Sequence variants of a minibinder against YloU

The target is the putative alkaline shock family protein YloU from Anaerolineaceae.

Target sequence: MDEYADTKGKTTIDPGVLIKIAKLTALSVPGVSKMAPGIHSVDNLVKKNYAQGVRIEVENNTVYADLYLVLKNHVDLFKTGQTVQKKVSRAITEMVGMDVGKINVHIEDIDYSKEETA

Starting binder sequence: SNWDDEKVLVLIVKIEDPDGDEFIILYSLPKSEPHIDEVIDAFEKMILEQTKGEDLKVEFIRLN

Structure prediction before any mutation:
Amino acid sequence: MDEYADTKGKTTIDPGVLIKIAKLTALSVPGVSKMAPGIHSVDNLVKKNYAQGVRIEVENNTVYADLYLVLKNHVDLFKTGQTVQKKVSRAITEMVGMDVGKINVHIEDIDYSKEETA
Amino acid sequence: SNWDDEKVLVLIVKIEDPDGDEFIILYSLPKSEPHIDEVIDAFEKMILEQTKGEDLKVEFIRLN
């Protein structure tokens, strides 16, 4: 039990909600094929608060997110990732009302499947 | 299926915008890639073209 920094409407945001918002928003961006299926070996040491290619940390009511993506072939990798960053930041601010510190994007793979899937 | 699909991480691309947000690419190639250096060079050039004209810090880290 924490201090008596008791306030009306103290809000504890479920990290699962933030993860879901970030995931669905990222998948809505044209050029994103899927979330990466797991933690890449480079990030093995940071497995906390990780689900479905999203890692969320919250400090001082500020959200820090890392998104791990697979992009489609023949897309501008930087512009697509930048769009993800902007959309996720906006979604967190507008839908959850929290501040955003950083949204980092990690391209783990490129999906060379050209069949129908998109 | 069970082709030699073991990939080795060969390049990390780190791009930072003026706001401090990072864009990171983990580029892997099959262990059997016969022209690794040439393929990495081509990928780096592609990234530089995609980031051309932007106020960005671009760093390439080759893993040897």
């Amino acid at each position: 039990m924490d201090e008596y920094a008791d306030t009306k409407g103290k809000t504890t945001i479920d990290p699962g909600v933030l993860i879901k918002i970030a995931k669905l928003t990222a998948l809505s961006v044209p050029g994103v094929s899927k979330m990466a299926p797991g933690i890449h070996s480079v990030d093995n040491l940071v497995k906390k608060n990780y689900a479905q290619g999203v890692r969320i940390e919250v400090e001082n009511n500020t959200v820090y997110a890392d998104l791990y993506l697979v992009l489609k072939n023949h897309v501008d990798l930087f512009k697509t990732g930048q769009t993800v960053q902007k959309k996720v930041s906006r979604a967190i601010t507008e839908m959850v009302g929290m501040d955003v510190g950083k949204i980092n994007v990690h391209i783990e793979d490129i999906d060379y499947s050209k069949e129908e899937t998109a | 299926s069970n082709w030699d699909d073991e990939k080795v991480l060969v390049l990390i691309v780190k791009i930072e915008d003026p706001d401090g947000d990072e864009f990171i690419i983990l580029y892997s190639l099959p262990k059997s890639e016969p022209h690794i250096d040439e393929v990495i060079d081509a990928f780096e050039k592609m990234i530089l073209e995609q980031t051309k004209g932007e106020d960005l810090k671009v760093e390439f880290i080759r893993l040897n």

All structures and effects described here are computed predictions, and none is measured.

The first variant changes binder isoleucine 15 to valine and glutamate 22 to alanine. Ile15 rests on target Phe78, while Glu22 lies against target Asn104 and hydrogen-bonds through its backbone to target Gln85, Asn104 and Val105. Predicted association is disfavored relative to the starting design, which remains the running best. The variant cannot be placed reliably on the target, so the cause is unclear.

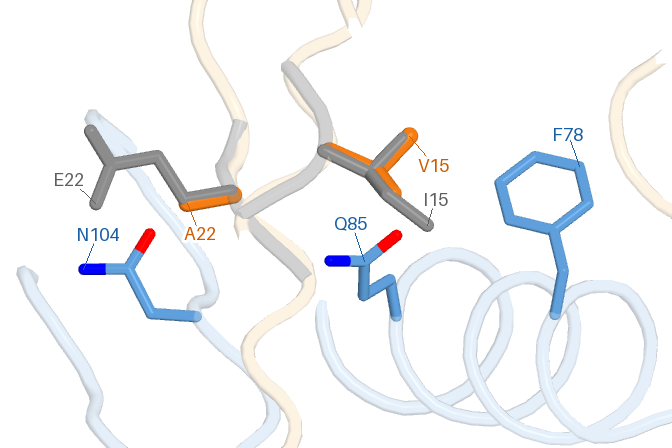
Glutamate 22 to alanine and isoleucine 15 to valine, with old side chains gray, new ones orange, and target Phe78, Gln85 and Asn104 blue. These views use one predicted model apiece and draw its polar contacts as dashes; only those that persist from model to model count as bonds in the text.

The next variant changes lysine 7 to arginine, aspartate 21 to asparagine and glutamate 22 to leucine. Lys7 forms a salt bridge with target Asp109, Asp21 grazes target Gln85 and Gly101 through Asn104, and Glu22 meets target Asn104. The combination is a large predicted gain for binding and becomes the running best. Arg7 loses the bridge, Asn21 hydrogen-bonds to the backbone of target Ile103, and Leu22 keeps the glutamate's contacts. The new bond and the removal of two charges from the interface may both help.

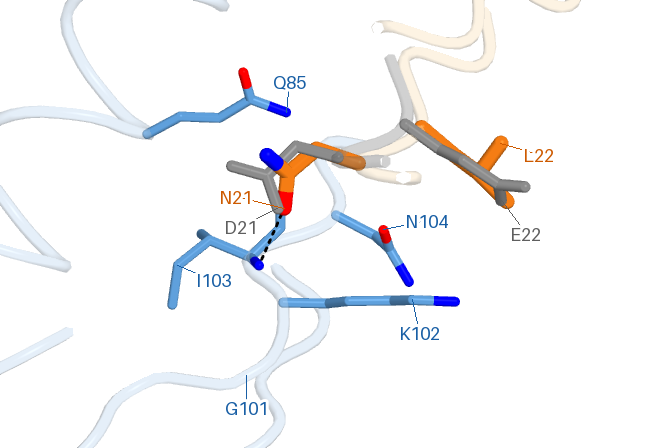
Glutamate 22 to leucine and aspartate 21 to asparagine, with target Gln85, Ile103 and Asn104.

Consider leucine 22 to phenylalanine and glutamate 54 to lysine, at positions touching target Asn104 and Phe78, respectively. Relative to the running best, predicted affinity is greatly lowered. Both new residues retain these contacts, which leaves the loss unexplained.

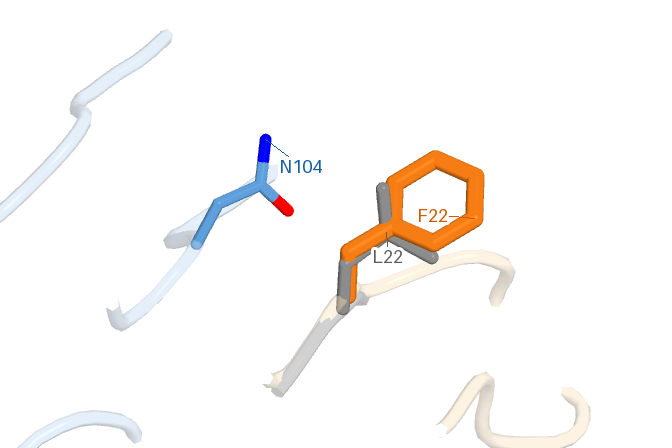
Leucine 22 to phenylalanine, beside target Asn104.

Another variant changes leucine 26 to glycine and threonine 51 to methionine. Leu26 touches target Glu108 and pairs with the backbone of target Ile107, while Thr51 meets target Phe78. Modelled association is strongly disfavored relative to the running best. Met51 still reaches Phe78, but Gly26 keeps only the backbone bond. Glycine may both remove packing and loosen the binder's second strand.

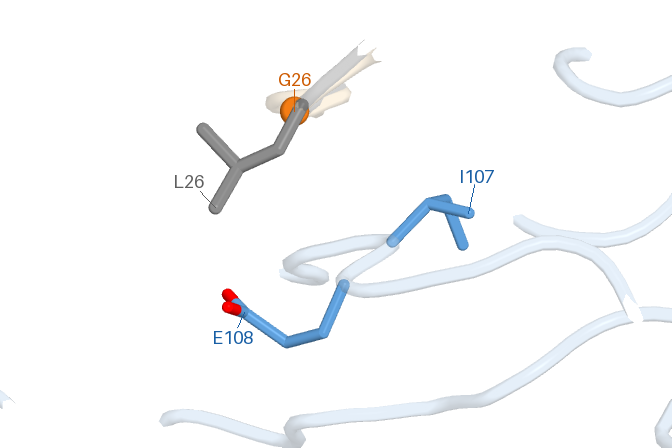
Leucine 26 to glycine, with target Ile107 and Glu108.

Isoleucine 24 to arginine is paired with glutamine 50 to isoleucine. Ile24 lies on target His106 and bonds to the backbone on either side, and Gln50, in the binder's helix, touches target Asp76. The pair is a large predicted loss for binding. Arg24 adds a hydrogen bond to His106 and a salt bridge with target Glu108, while Ile50 shifts to target Phe78. The added bonds may not repay the cost of desolvating arginine and leaving Asp76.

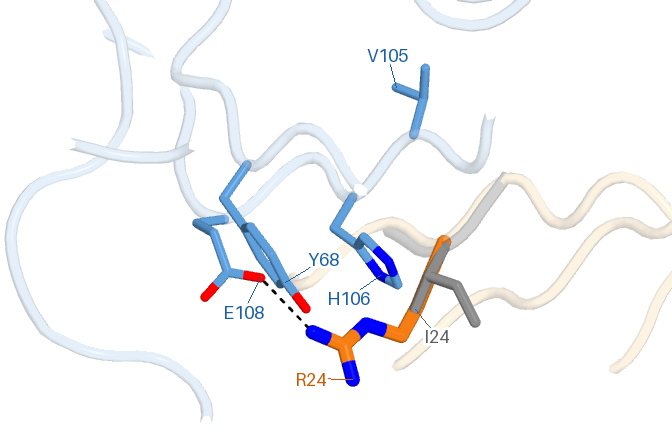
Isoleucine 24 to arginine, with target Tyr68, Val105, His106 and Glu108.

Consider leucine 22 to glutamate, against target Asn104, and isoleucine 40 to valine, at a helix position without steady target contact. Computed affinity is lowered relative to the running best. Contacts at both positions are unchanged, although binder Phe43 now reaches target Ile110. Because residue 40 stays off the interface, the restored charge at 22 is the likelier cause.

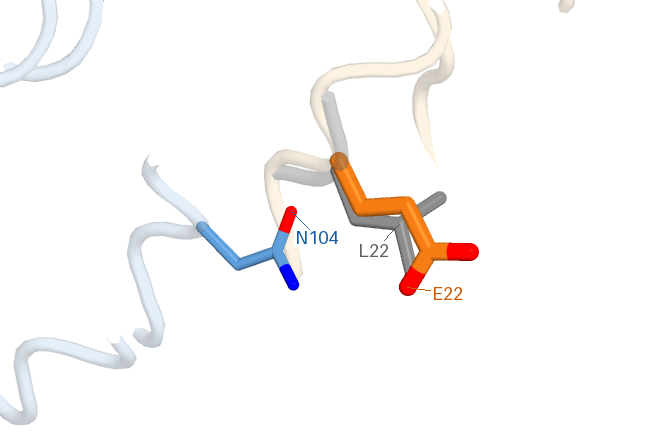
Leucine 22 to glutamate, beside target Asn104.

A triple variant changes arginine 7 to valine, phenylalanine 23 to glycine and methionine 46 to serine. Phe23 sits against Phe78, Gly81, Gln82 and Gln85 of the target helix, whereas Arg7 and Met46 only brush target Tyr112 and Leu77, respectively. Predicted association is strongly disfavored relative to the running best. No reliable bound arrangement emerges, but removal of the well-packed ring is a plausible cause.

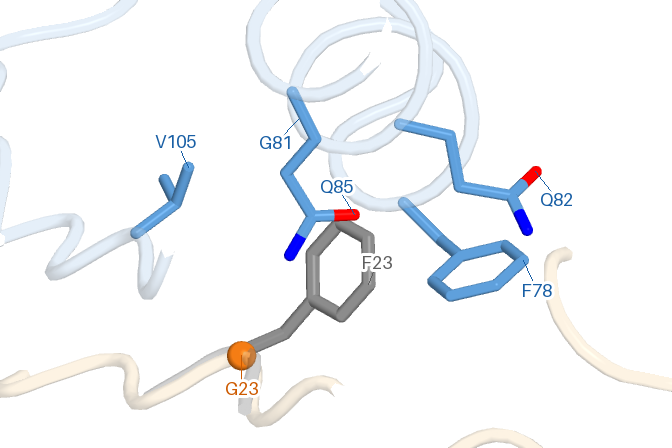
Phenylalanine 23 to glycine, with target Phe78, Gly81, Gln82 and Gln85.

Arginine 7 to lysine and leucine 26 to tyrosine replace residues that brush target Tyr112 and rest on target Glu108, respectively. Together they are a predicted gain for binding, and both are carried forward. Lys7 regains its salt bridge with target Asp109. Tyr26 spreads across target His40, His106 and Glu108 and hydrogen-bonds to His106, which loses its contact with binder Ile24. The broader ring, the restored bridge or both could be responsible.

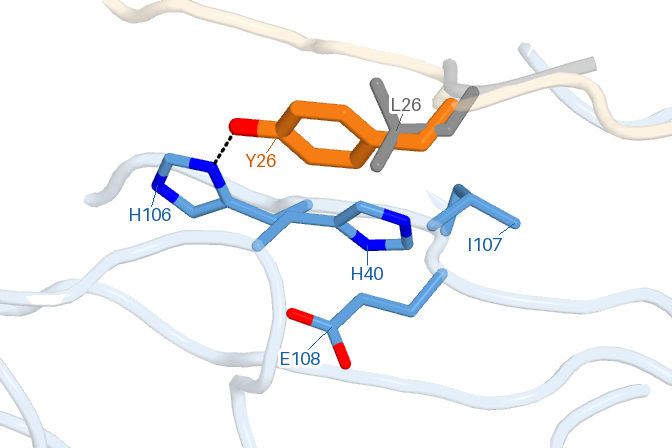
Leucine 26 to tyrosine, with target His40, His106, Ile107 and Glu108.

Consider isoleucine 24 to phenylalanine and phenylalanine 43 to valine. Ile24 now makes only backbone bonds, to target Val105 and Ile107, and Phe43 touches target Leu77 and Ile110. Expected affinity is lowered relative to the running best. Phe24 reaches target His106, but Val43 has no steady partner, and the binder loses both the Lys7 bridge and Thr51's contact with target Phe78. Reduced packing by the binder's helix may outweigh the added ring.

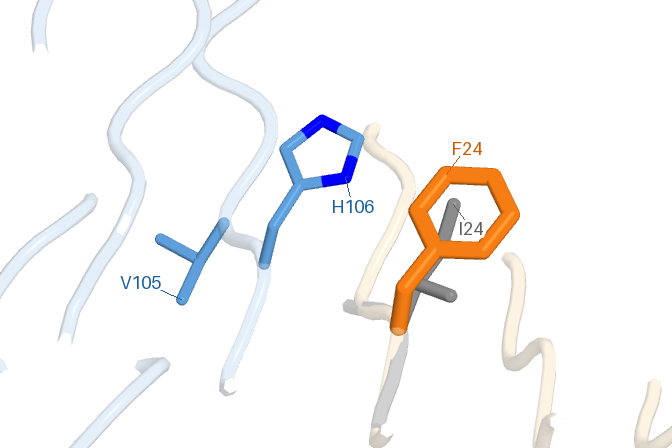
Isoleucine 24 to phenylalanine, with target Val105 and His106.

Leucine 22 to tyrosine and isoleucine 47 to valine alter residues that lie on target Asn104 and graze target Leu77, respectively. For this binder, modelled association is strongly disfavored relative to the running best. Tyr22 preserves the leucine's contacts, and Val47 loses its light touch. These small differences explain little, though the result echoes the earlier aromatic mutation at 22.

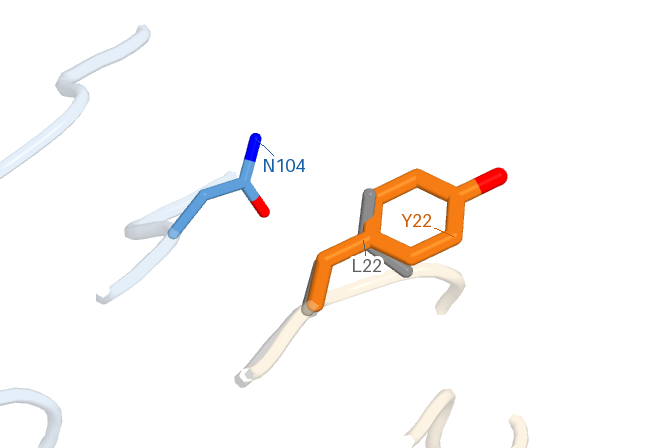
Leucine 22 to tyrosine, beside target Asn104.

The next variant changes leucine 22 to histidine, isoleucine 24 to asparagine and glutamine 50 to lysine. Leu22 and Ile24 pair with the target strand, while Gln50 touches target Asp76 and hydrogen-bonds to the backbone of target Leu77 and Phe78. The set is a large computed loss for binding. Asn24 gains a hydrogen bond to target His106, but His22 loses the bond to target Gln85, and Lys50 merely skims Asp76. The forfeited bonds probably contribute.

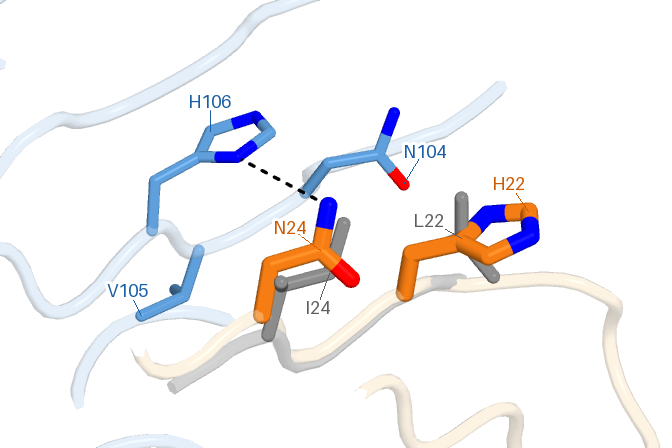
Leucine 22 to histidine and isoleucine 24 to asparagine, with target Asn104, Val105 and His106.

Consider leucine 22 to histidine, tyrosine 26 to asparagine and threonine 51 to methionine. Leu22 meets target Asn104, Tyr26 covers target His40, His106 and Glu108, and Thr51 touches target Phe78. Predicted affinity falls far below that of the running best. His22 keeps the existing contacts, Asn26 bonds to Glu108 but leaves both target histidines, and Met51 disengages. Lost packing is a likely reason, although binder Ile24 returns to His106.

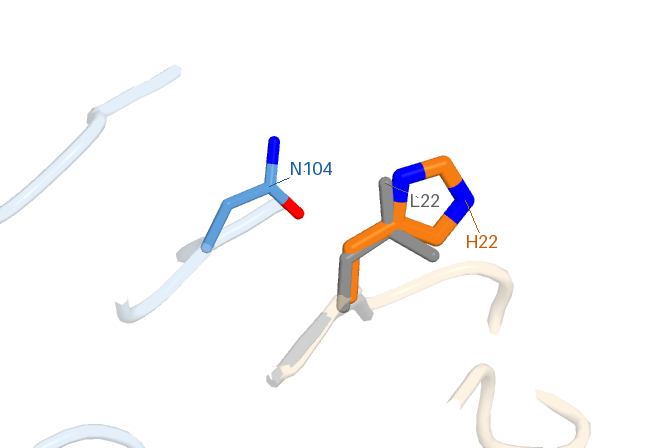
Leucine 22 to histidine, beside target Asn104.

Aspartate 19 to glutamate accompanies phenylalanine 43 to leucine and glutamine 50 to arginine. The Asp19 backbone bonds to target Lys102, Phe43 touches target Leu77 and Ile110, and Gln50 engages target Asp76 through Phe78. Computed association is disfavored relative to the running best. Arg50 trades its bonds to the target backbone for a salt bridge with Asp76, Glu19 only grazes Lys102, and Leu43 loses contact. Binder Leu9 reaches target His40, while the Lys7 bridge breaks. The new contacts appear insufficient to replace the old.

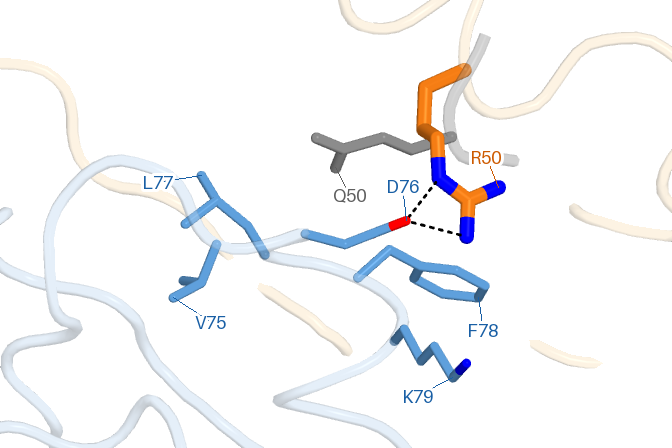
Glutamine 50 to arginine, with target Asp76, Leu77 and Phe78.

Isoleucine 24 to valine and isoleucine 47 to tryptophan replace one residue paired with the target backbone and another that brushes target Leu77. The mutations are predicted to be binding-neutral together and are not kept. Val24 touches target His106, Trp47 covers target Leu77 and Phe78, Leu9 meets target His40, and Gln50 bonds to target Asp76. These gains may be offset by the loss of the Lys7 bridge and of packing by binder Phe43 on Leu77 and Thr51 on Phe78.

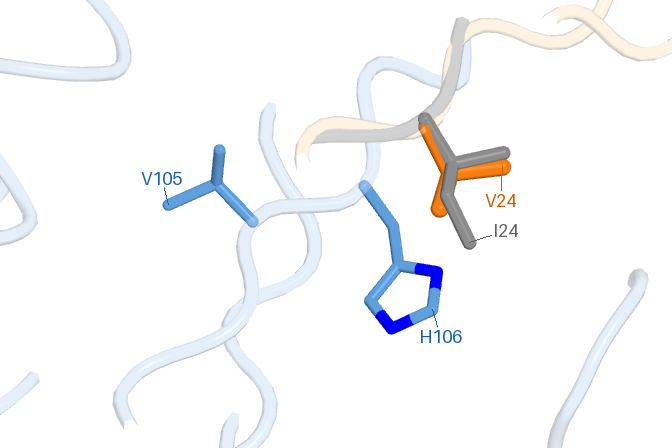
Isoleucine 24 to valine, with target Val105 and His106.

Consider isoleucine 24 to tyrosine and glutamine 50 to tyrosine. Both original residues bond to the target backbone, Ile24 at Val105 and Ile107, and Gln50 at Leu77 and Phe78. Modelled affinity is sharply lowered relative to the running best. Tyr24 and Leu9 gain contacts with target His106 and His40, respectively, but Tyr50 only rests on target Asp76, and the Lys7 bridge is lost. The missing glutamine hydrogen bonds may again matter.

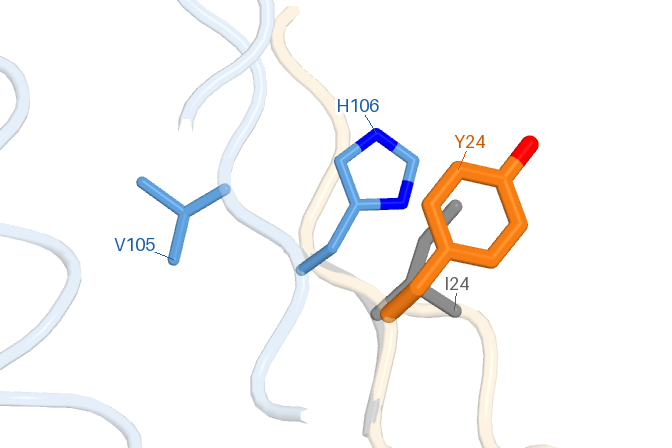
Isoleucine 24 to tyrosine, with target Val105 and His106.

Phenylalanine 23 to asparagine is combined with tyrosine 26 to histidine. Phe23 now sits among target Leu77, Phe78, Gly81, Val105 and Ile107, and Tyr26 spans target His40, His106 and Glu108. Predicted association is disfavored relative to the running best. Asn23 makes only a hydrogen bond to the Phe78 backbone, and His26 misses both target histidines. The smaller side chains probably cover these surfaces less well.

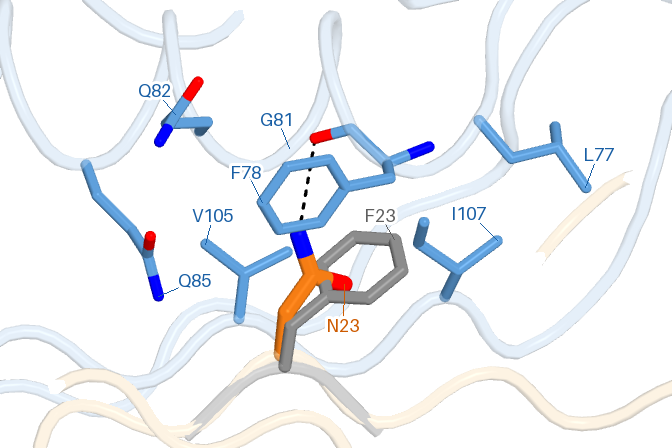
Phenylalanine 23 to asparagine, with target Leu77, Phe78, Gly81, Val105 and Ile107.

Leucine 22 to lysine and phenylalanine 23 to arginine alter neighbors that face target Asn104 and the nonpolar patch around target Phe78, respectively. The pair is a large predicted loss for binding. Lys22 keeps the leucine's contacts, while Arg23 runs along the target helix and bonds to its Gln85, leaving target Leu77, Val105 and Ile107. Partly burying two charges is likely to be costly.

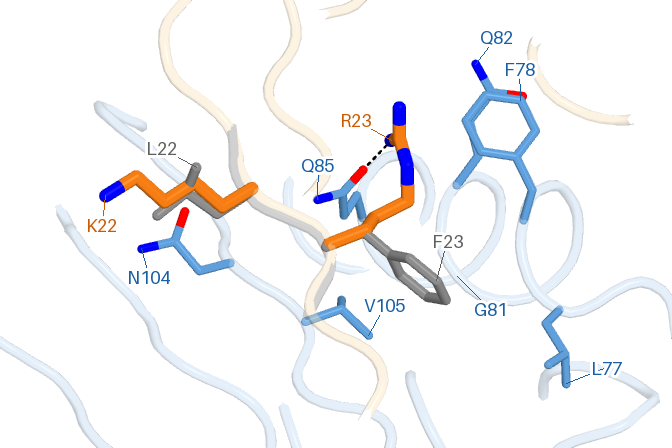
Phenylalanine 23 to arginine and leucine 22 to lysine, with target Phe78, Gln85, Asn104 and Val105.

Consider tryptophan 3 to aspartate and phenylalanine 23 to isoleucine. Trp3 is a loop residue without steady target contact, and Phe23 lies between the target's helix and strand. Predicted affinity is raised relative to the running best, and both mutations are kept. Asp3 stays off the interface, Ile23 rests on target Phe78, Gly81, Gln82 and Gln85, and binder Glu54 gains contact with Phe78. Arginine touches the same residues, so isoleucine's nonpolar character and preference for strands may be what counts, although a contribution from Asp3 cannot be excluded.

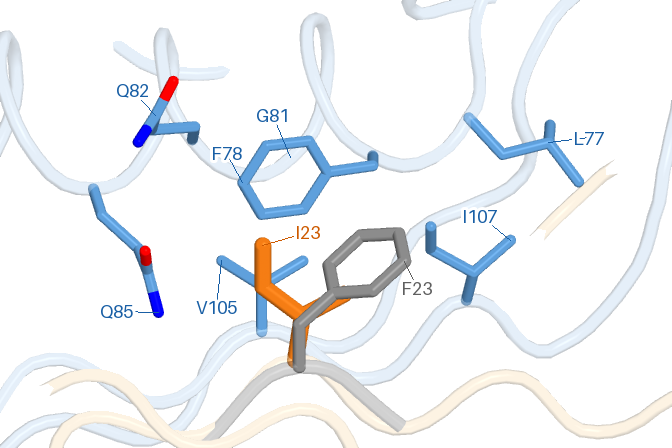
Phenylalanine 23 to isoleucine, with target Phe78, Gly81, Gln82 and Gln85.

This variant is the best overall and is predicted to bind far better than the start. It carries tryptophan 3 to aspartate, aspartate 21 to asparagine, glutamate 22 to leucine, phenylalanine 23 to isoleucine and leucine 26 to tyrosine.

Final binder sequence: SNDDDEKVLVLIVKIEDPDGNLIIIYYSLPKSEPHIDEVIDAFEKMILEQTKGEDLKVEFIRLN

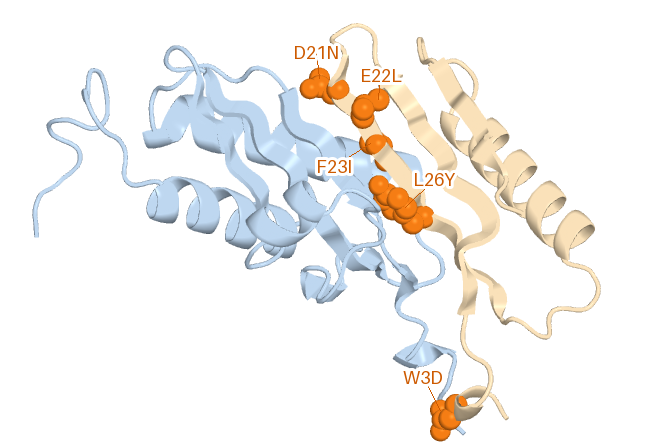
The final complex, with the target pale blue, the binder pale orange and side chains that differ from the start as orange spheres.

The predictions favor a binder whose residues 21 to 26 form a strand alongside target Ile103 to Ile107. Because every variant combines mutations, preferences at single positions are inferred. Along this strand they are a neutral amide at 21, leucine at 22, a nonpolar side chain such as isoleucine at 23, isoleucine or perhaps valine at 24, and tyrosine at 26 to reach target His40 and His106. Binder Ile15, Ile25, Phe43, Thr51 and Leu56 cover target Leu77 and Phe78, Glu54 pairs with target Lys79, and glutamine is favored at 50 for bonding to the backbone at the start of the target helix.

The predictions disfavor charged or aromatic residues at 22, glycine or polar residues at 23, bulky or polar residues at 24, smaller side chains at 26 or 43, methionine at 51, and every tested replacement of Gln50. They favor preserving packing and hydrogen bonds to the target backbone over trading these for new salt bridges.